# Antibody mutations against Arabidopsis rhodanese-like protein 15

The surface covered here is a helix and its neighbouring loops on chloroplastic rhodanese-like domain-containing protein 15 from Arabidopsis thaliana, a patch that mixes hydrophobic and charged side chains. The binder is an antibody Fv, made of a VH and a VL chain. Every structure and outcome below is computed, and none is measured in a lab.

Target: AVKIPTSVPVRVARELAQAGYRYLDVRTPDEFSIGHPTRAINVPYMYRVGSGMVKNPSFLRQVSSHFRKHDEIIIGCESGQMSFMASTDLLTAGFTAITDIAGGYVAWTENELPVEE

Starting design: VH: EVQLVQSGAEVKKPGESLKISCKGSGYNFAESFIGWVRQMPGKGLEWMGIILAEYDMIRYSPSFQGQVTISADKSITTAYLQWSSLKASDTAMYYCARKEFYEIEYFAYWGQGTLVTVSS VL: DIVMTQTPLSSPVTLGQPASISCRSSQSLVDDDGINKLSWLQQRPGQPPRLLIYKASNRFSGVPDRFSGSGAGTDFTLKISRVEAEDVGVYYCMQSDRSTPTFGGGTKVEIK

The two are predicted to dock like this:
């Protein structure tokens, strides 16, 4: 069966985070270091290489080092599209409770939700 | 004007199935958590679980995981609590409660309760 | 789960005298915004629970000012300054800082 993540608006994601869902930030390390949601864990889905982007070949292994397959995870990227792709990869790999943030970190900051450096 | 109206009392035998309901009005159902609470005769309150109905996102308290099913039908603004096979120990009063997004209230609004009696 | 411990289990009180109920949580109830996610509920005989206090110290609409809440972090107190006959019932603390709320064991207030 096709596995599609649940996608939620950013304000719903905030409620889930307050309810104990863990935030997985799939942006680049540089983007993460500038600002990220409170207590987010960074595992990049893509790396910047020159003028392009290259998929992180260790993505699933690195996520598995921080999260168990049944952990309740909110996934965010910069604007939403990569978090959907990363979520799909995790669901295919057997993660069971993946939630995608519509609009990503941009929506998070536009709604003035909590961040840290 | 927020109201939670629960289905009526039930008298059942062990092994029977049951689904009780909690219909809400006067609020945005899509932006609310609905929780279920058990109160066994003469005992305190126990959270059973909560549902965010718009997205079918459910979290059960550990002692109730696998014991009941929580669900909702957002088209009729109704949350449900369901047993596939009742036990005598399920005899209790069951309450629903609502938490809305963006309000500082926790579970301010409660249903009137549904008494479930399971006896042979 | 966060464990909520209430004391006393029973509080018989003479009309007009104060009552004090303690609630302790196994973890801090302070959220990311600095708010204590602790509520107090009253359950009169035969009735559903009724919210009295939210955010540790804020009285809900329609709750008499003889009810007050205090405390922070892991230790919280509900006080009734002068107990009236209508205050008979069971009082519960409840945390809502986690996705699944949990209750204290309850404190029965009764007139002696």
């Amino acid at each position: 069966a096709v596995k599609i993540p649940t996608s939620v608006p950013v304000r719903v994601a905030r409620e889930l985070a307050q309810a104990g869902y863990r935030y997985l930030d799939v942006r680049t390390p540089d983007e993460f270091s500038i600002g990220h949601p409170t207590r987010a864990i960074n595992v990049p889905y893509m790396y910047r290489v020159g003028s392009g982007m290259v998929k992180n070949p260790s993505f699933l292994r690195q996520v598995s080092s921080h999260f168990r397959k049944h952990d309740e995870i909110i996934i965010g990227c910069e604007s939403g599209q990569m978090s959907f792709m990363a979520s799909t990869d995790l669901l295919t790999a057997g993660f069971t409770a993946i939630t995608d943030i519509a609009g990503g970190y941009v929506a998070w900051t536009e709604n003035e939700l909590p961040v840290e450096e | 004007e927020v109201q939670l109206v629960q289905s009526g009392a039930e008298v059942k035998k062990p092994g029977e199935s049951l689904k009780i309901s909690c219909k809400g009005s006067g609020y945005n159902f899509a932006e609310s958590f609905i929780g279920w609470v058990r109160q066994m005769p003469g005992k305190g309150l126990e959270w059973m679980g909560i549902i965010l109905a718009e997205y079918d996102m459910i979290r059960y308290s550990p002692s109730f995981q696998g014991q009941v099913t929580i669900s909702a039908d957002k088209s009729i603004t109704t949350a449900y609590l369901q047993w596939s096979s009742l036990k005598a120990s399920d005899t209790a009063m069951y309450y629903c409660a609502r938490k809305e997004f963006y309000e500082i209230e926790y579970f301010a609004y409660w249903g009137q309760g549904t008494l479930v009696t399971v006896s042979s | 789960d966060i464990v909520m411990t209430q004391t006393p289990l029973s509080s018989p009180v003479t009309l007009g005298q104060p009552a004090s109920i303690s609630c302790r949580s196994s973890q801090s109830l302070v959220d990311d915004d600095g708010i204590n996610k602790l509520s107090w509920l009253q359950q009169r005989p035969g009735q559903p629970p009724r919210l009295l206090i939210y955010k540790a110290s804020n009285r809900f609409s329609g709750v008499p000012d003889r009810f007050s809440g205090s405390g922070a972090g892991t230790d919280f107190t509900l006080k009734i300054s002068r107990v009236e006959a209508e205050d008979v019932g069971v009082y519960y603390c409840m945390q809502s800082d986690r996705s699944t709320p949990t209750f204290g064991g309850g404190t029965k207030v009764e007139i002696k």

Each step mutates the template, meaning the best design so far. Residues are numbered sequentially along each chain, without an antibody numbering scheme.

Step 1. Problem: Does VH K99Y hurt or help predicted binding? Solution: Neither. An aromatic ring replaces a positive charge in CDR-H3, but neither the starting design nor this variant can be placed reliably on the target. The template stays.

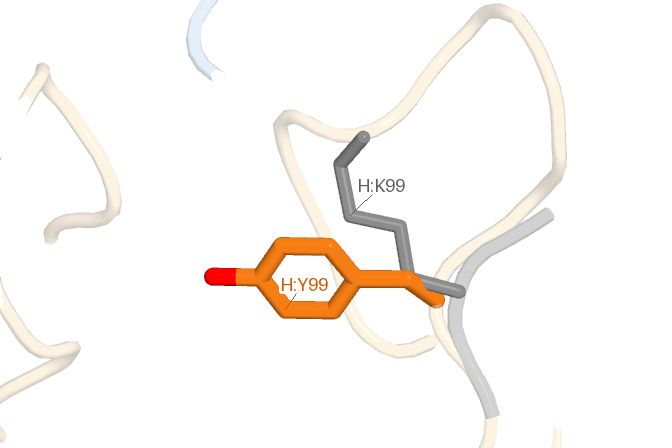
VH K99Y with the old binder overlaid on the new pose, old side chain gray and new orange; target residues, otherwise blue, are too distant to draw. Only one of the repeated predictions is pictured each time, with dashes for its possible hydrogen bonds; the text goes by what most predictions agree on, which may be fewer bonds.

Step 2. Problem: Would VH D56S help or hurt the modelled interaction? Solution: Neither, really. Serine removes a negative charge from CDR-H2, and the binder's position remains uncertain, so Asp56 stays.

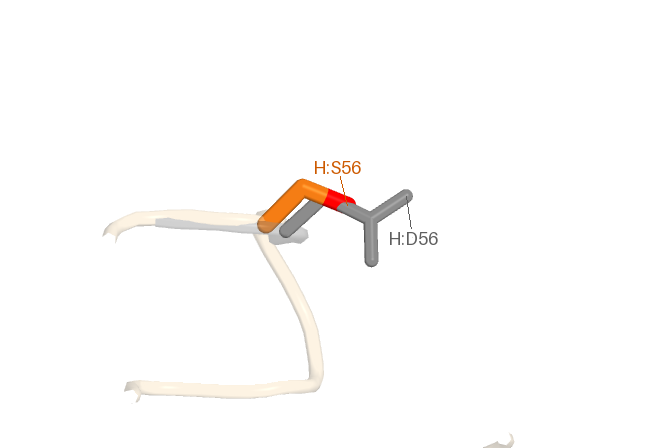
VH D56S, with no target residue close enough to draw.

Step 3. Problem: Would VL D32S alter the binder's grip? Solution: No, predicted binding stays just as poor. This time the acid is lost from CDR-L1, again without a dependable pose to interpret. Asp32 is kept.

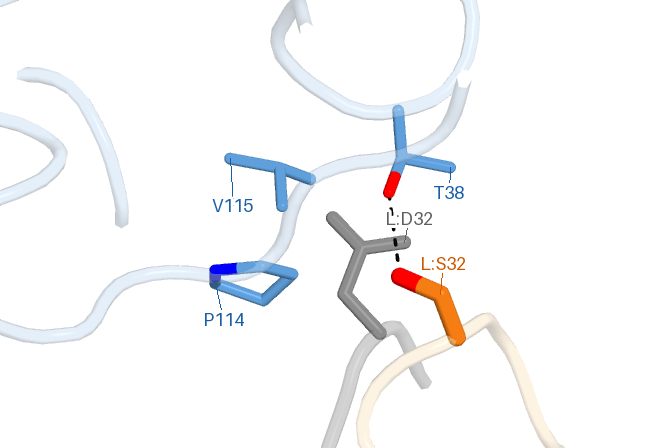
VL D32S with target Thr38, Pro114 and Val115, the old binder overlaid on the new pose.

Step 4. Problem: Would VH Y55G be preferred over the template? Solution: No, the predictions are equally poor. Glycine strips a ring from CDR-H2 and frees the backbone, but an unsettled complex cannot tell us what that ring is worth.

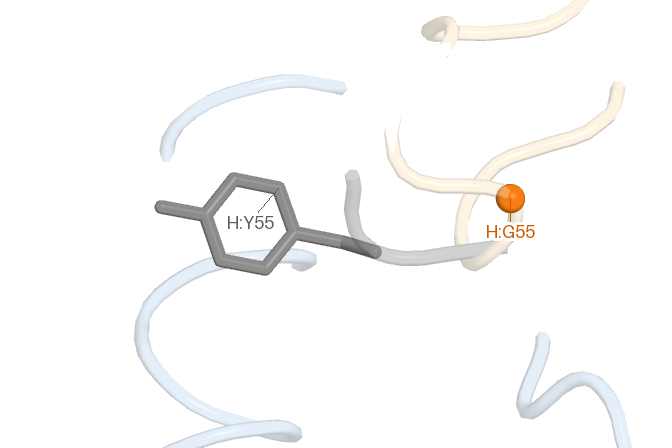
VH Y55G, the old binder overlaid on the new pose, with no target residue nearby.

Step 5. Problem: After VH F33N, does predicted binding go up or down? Solution: It stays level. A small polar amide replaces a hydrophobic ring in CDR-H1, and no clear binding mode emerges. Phe33 remains.

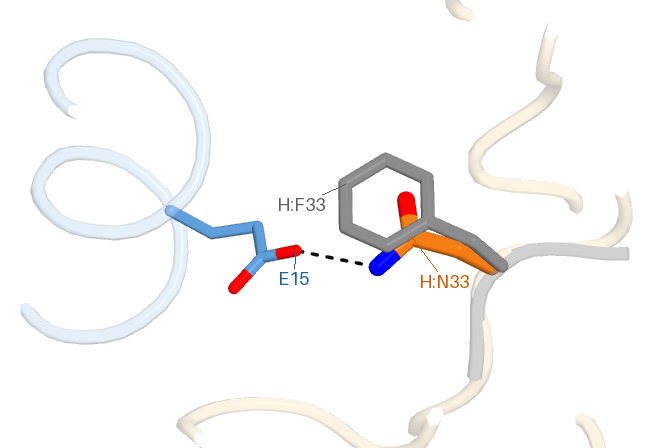
VH F33N with target Glu15.

Step 6. Problem: Would VL D33Y leave binding unaffected? Solution: Yes, essentially, in the prediction. Tyrosine offers CDR-L1 more surface for packing at the cost of a charge, yet the docking is still doubtful and the template is unchanged.

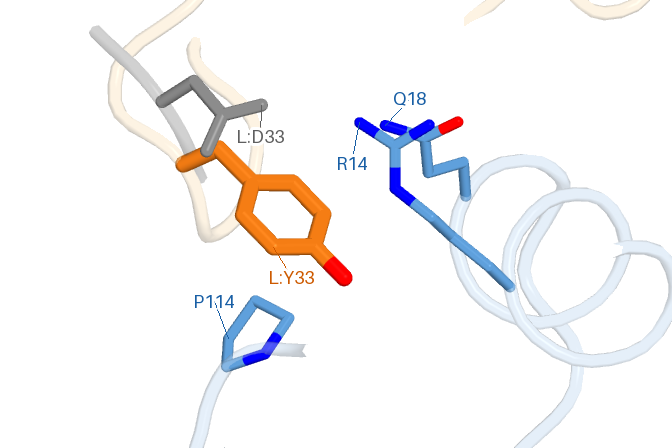
VL D33Y with target Arg14, Gln18 and Pro114.

Step 7. Problem: Does VL D97A hurt or help predicted binding? Solution: Neither. Trimming this CDR-L3 acid to a methyl group yields no trustworthy contacts, and the mutation is set aside.

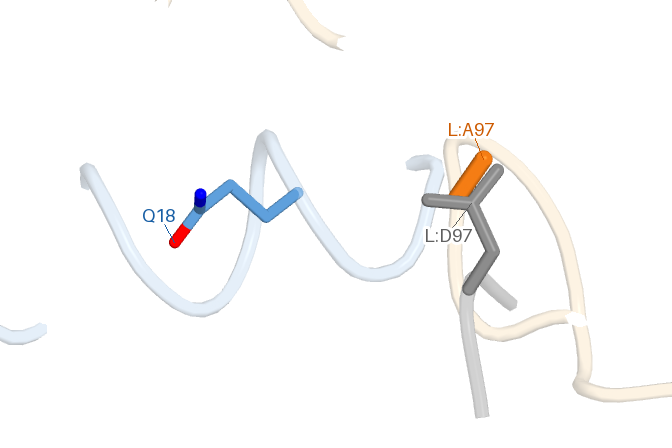
VL D97A with target Gln18.

Step 8. Problem: Would VH F101H help or hurt the computed interaction? Solution: Neither, really. With a smaller, more polar ring in CDR-H3, the binder is as poorly placed as before. Phe101 stays.

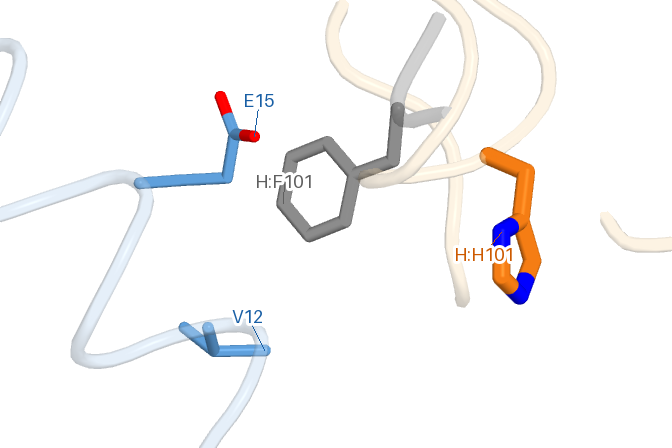
VH F101H with target Val12 and Glu15.

Step 9. Problem: Would VL R98Y change the binder's grip? Solution: No, it is expected to remain poor. Exchanging a positive charge for a ring in CDR-L3 does not settle the pose, so the starting design is still the template.

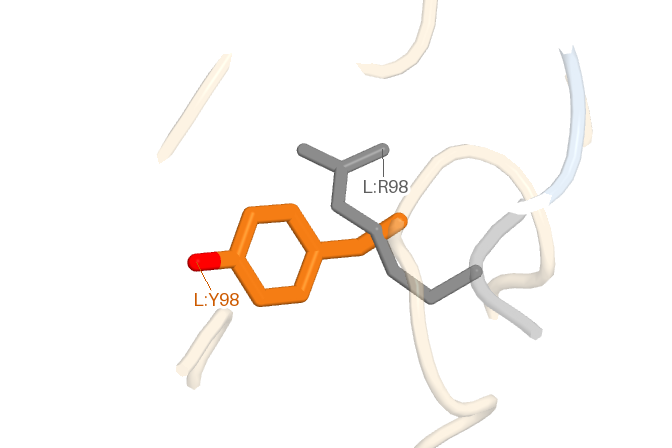
VL R98Y, with no target residue in drawing range.

Step 10. Problem: Would VH M57L together with VH E105S be preferred over the template? Solution: Yes, it is predicted to bind far better, and it becomes the template. The binder now has a credible pose, with Leu57 in CDR-H2 resting against target Thr6 and Leu16. Ser105 in CDR-H3 makes no consistent target contact. Branched leucine may fit this hydrophobic spot better than flexible methionine, while losing Glu105 may help through loop shape or charge. Because the mutations arrive together, neither can take the credit alone.

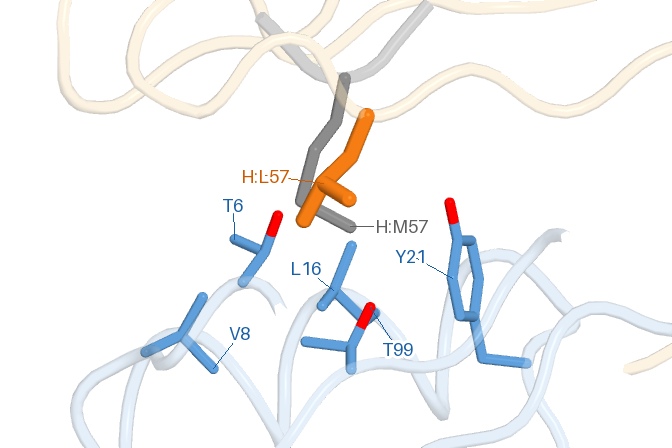
VH M57L with target Thr6, Val8, Leu16, Tyr21 and Thr99.

Step 11. Problem: After VH L52I, does predicted binding go up or down? Solution: It goes down, so Leu52 stays. This CDR-H2 leucine grazes target Val12 and Leu16, whereas isoleucine grazes only Leu16. VH Phe33 loses its packing with target Leu16 and Ala19, as does VH Tyr55 with target Thr6. New contacts from VH Tyr102 to target Arg11 and from VL Arg98 to target Gln18 do not compensate. Branching closer to the backbone may disturb the neighbouring rings.

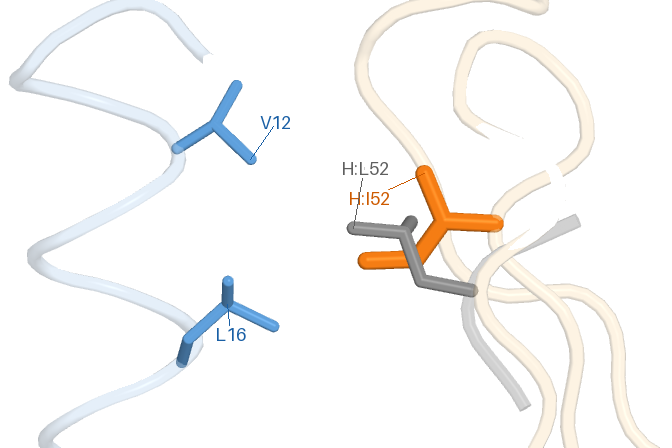
VH L52I with target Val12 and Leu16.

Step 12. Problem: Would VH R59N leave binding unaffected? Solution: No, predicted binding drops sharply. In the template, Arg59 in CDR-H2 lies against target Gly20, Tyr21 and Glu72 and forms a salt bridge with that glutamate. With asparagine, the binder no longer has a reliable position. A short, neutral side chain probably supplies neither the reach nor the charge needed here. Arg59 is kept.

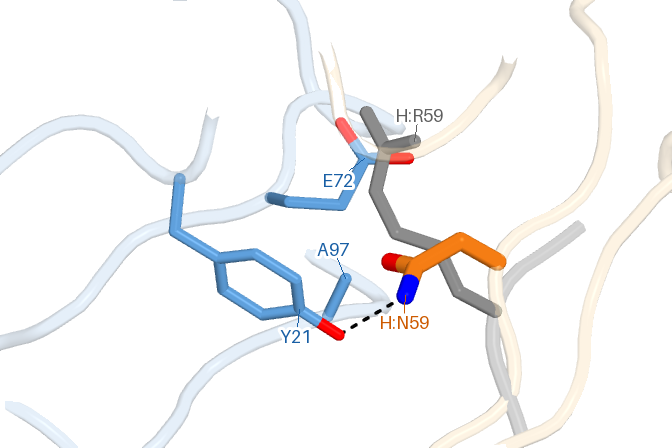
VH R59N with target Tyr21, Glu72 and Ala97, the old binder overlaid on the new pose.

Step 13. Problem: Does VH Y102G hurt or help predicted binding? Solution: Neither, and the template stays. This CDR-H3 residue hydrogen-bonds to target Glu15 through its backbone, and glycine does the same, which may be why the ring is dispensable. Elsewhere, VH Phe33 and Arg59 lose some packing, while VH Glu31 meets target Arg11 and VL Ser99 gains a backbone hydrogen bond with target Ala19.

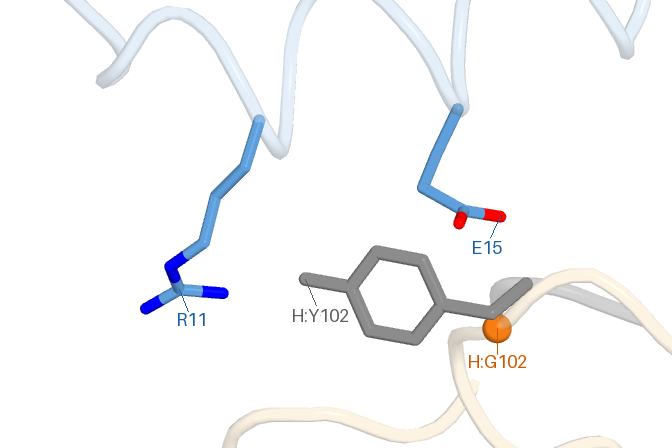
VH Y102G with target Arg11 and Glu15.

Step 14. Problem: Would VH Y55S help or hurt the modelled interaction? Solution: It hurts badly, so Tyr55 stays. The CDR-H2 ring spreads across target Thr6, Val8, Pro9 and Val12. Serine is probably too small to cover this largely nonpolar patch, and the pose becomes uncertain. Removing the same ring makes no difference in step 4, presumably because that template has no stable pose to lose.

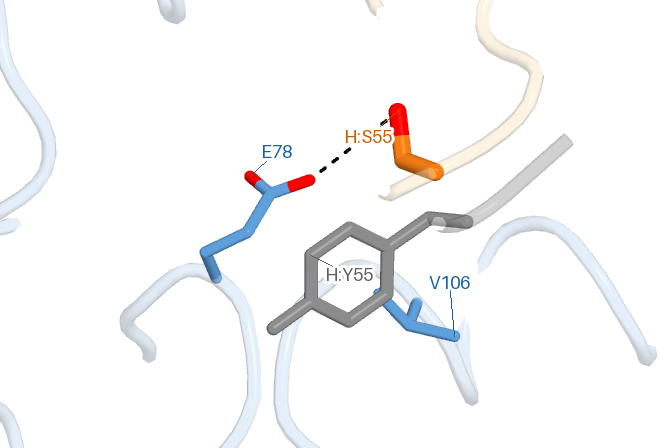
VH Y55S with target Glu78 and Val106, the old binder overlaid on the new pose.

Step 15. Problem: Would VL D97A alter the grip of the current template? Solution: Yes, it is predicted to improve it, and it is carried forward. Both aspartate and alanine only brush target Arg39, but VL Asp31 now forms a salt bridge with that arginine. VH Ile50 gains packing with target Ala19, and the VH Tyr60 backbone bonds to target Glu72, although VL Asp33 loses its salt bridge with target Arg14. The benefit seems indirect and, given step 7, dependent on the rest of the binder.

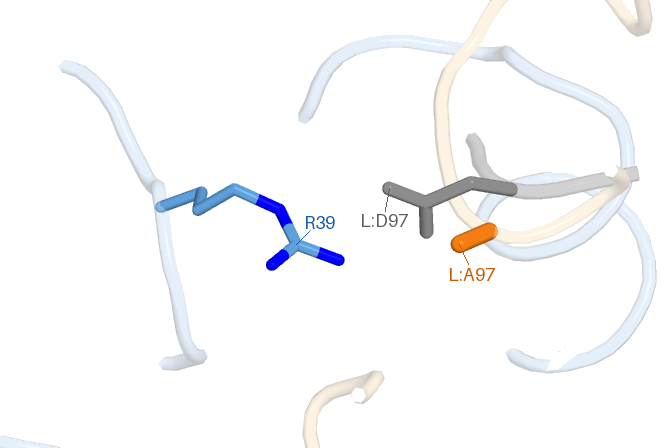
VL D97A with target Arg39.

Step 16. Problem: Would VH R59F together with VL R98Q be preferred over the template? Solution: No, the template is predicted to bind far better and is kept. Phe59 sits against target Leu16, Ala19, Tyr21 and Glu72, but lacks arginine's salt bridge to Glu72 and hydrogen bond to the Gly20 backbone. VH Phe33 and Ile50 lose packing, while VH Leu52, Phe101 and Tyr102 gain some. In VL, Gln98 skims target Gln18 and removes a positive charge near target Arg39. Losing Arg59 is a plausible cause, in line with step 12, but the paired mutations cannot be separated.

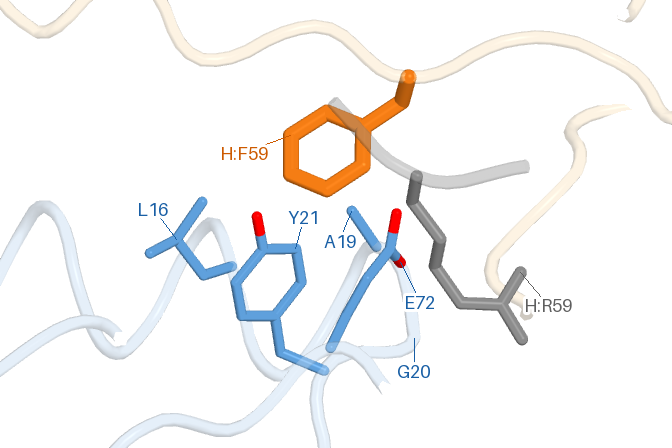
VH R59F with target Leu16, Ala19, Gly20, Tyr21 and Glu72.

Step 17. Problem: After VH I58Y, does predicted binding go up or down? Solution: It goes up, and the mutation is kept. Isoleucine and tyrosine at this CDR-H2 position both hydrogen-bond to target Tyr21 through their backbone. VL Asp33 regains its salt bridge with target Arg14, while VH Tyr60 loses its bond to target Glu72. These contacts do not clearly explain the gain.

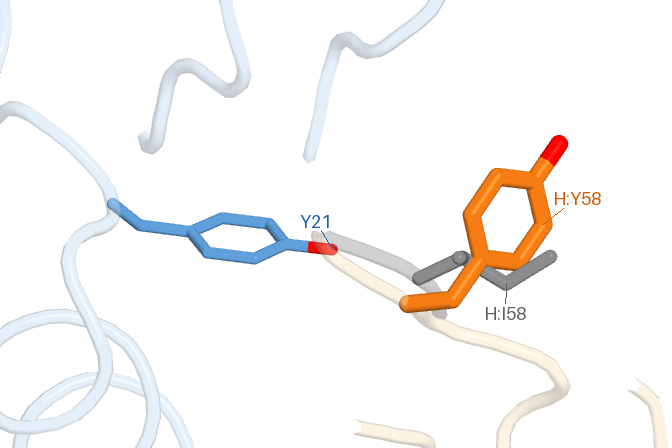
VH I58Y with target Tyr21.

The best design in the series carries VH M57L, I58Y and E105S, plus VL D97A. It is predicted to bind far better than the start, with moderate confidence in its interface.

Final design: VH: EVQLVQSGAEVKKPGESLKISCKGSGYNFAESFIGWVRQMPGKGLEWMGIILAEYDLYRYSPSFQGQVTISADKSITTAYLQWSSLKASDTAMYYCARKEFYEISYFAYWGQGTLVTVSS VL: DIVMTQTPLSSPVTLGQPASISCRSSQSLVDDDGINKLSWLQQRPGQPPRLLIYKASNRFSGVPDRFSGSGAGTDFTLKISRVEAEDVGVYYCMQSARSTPTFGGGTKVEIK

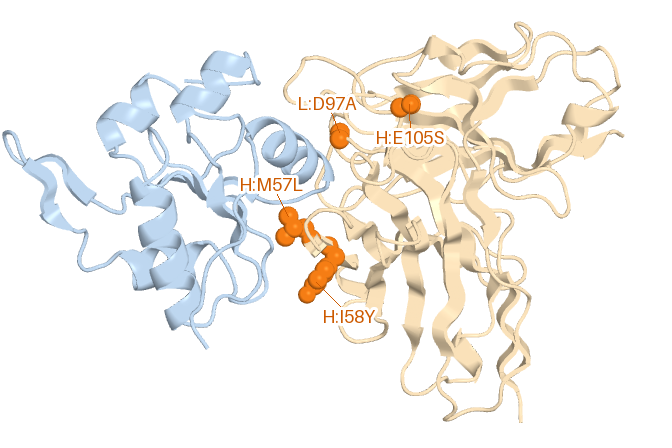
The final complex, target pale blue and binder pale orange, with side chains that differ from the start as orange spheres.

What does this target want from a binder? The predictions favor hydrophobic cover from VH: a broad ring at 55 over target Thr6, Val8, Pro9 and Val12, Leu57 against Thr6 and Leu16, and Phe33 and Ile50 around Ala19. Around that core they favor complementary charges, with VH Arg59 at target Glu72 the best supported. The final model also pairs VH Lys99 with target Glu15, VL Asp32 and Asp33 with target Arg14, and VL Asp31 with target Arg39.

The predictions also prefer tyrosine at VH 58, alanine over aspartate at VL 97, and VH Ser105 in combination with Leu57, while VH 102 can do without its ring. They argue against shrinking VH Tyr55, replacing VH Arg59 with a neutral residue, or exchanging VH Leu52 for isoleucine.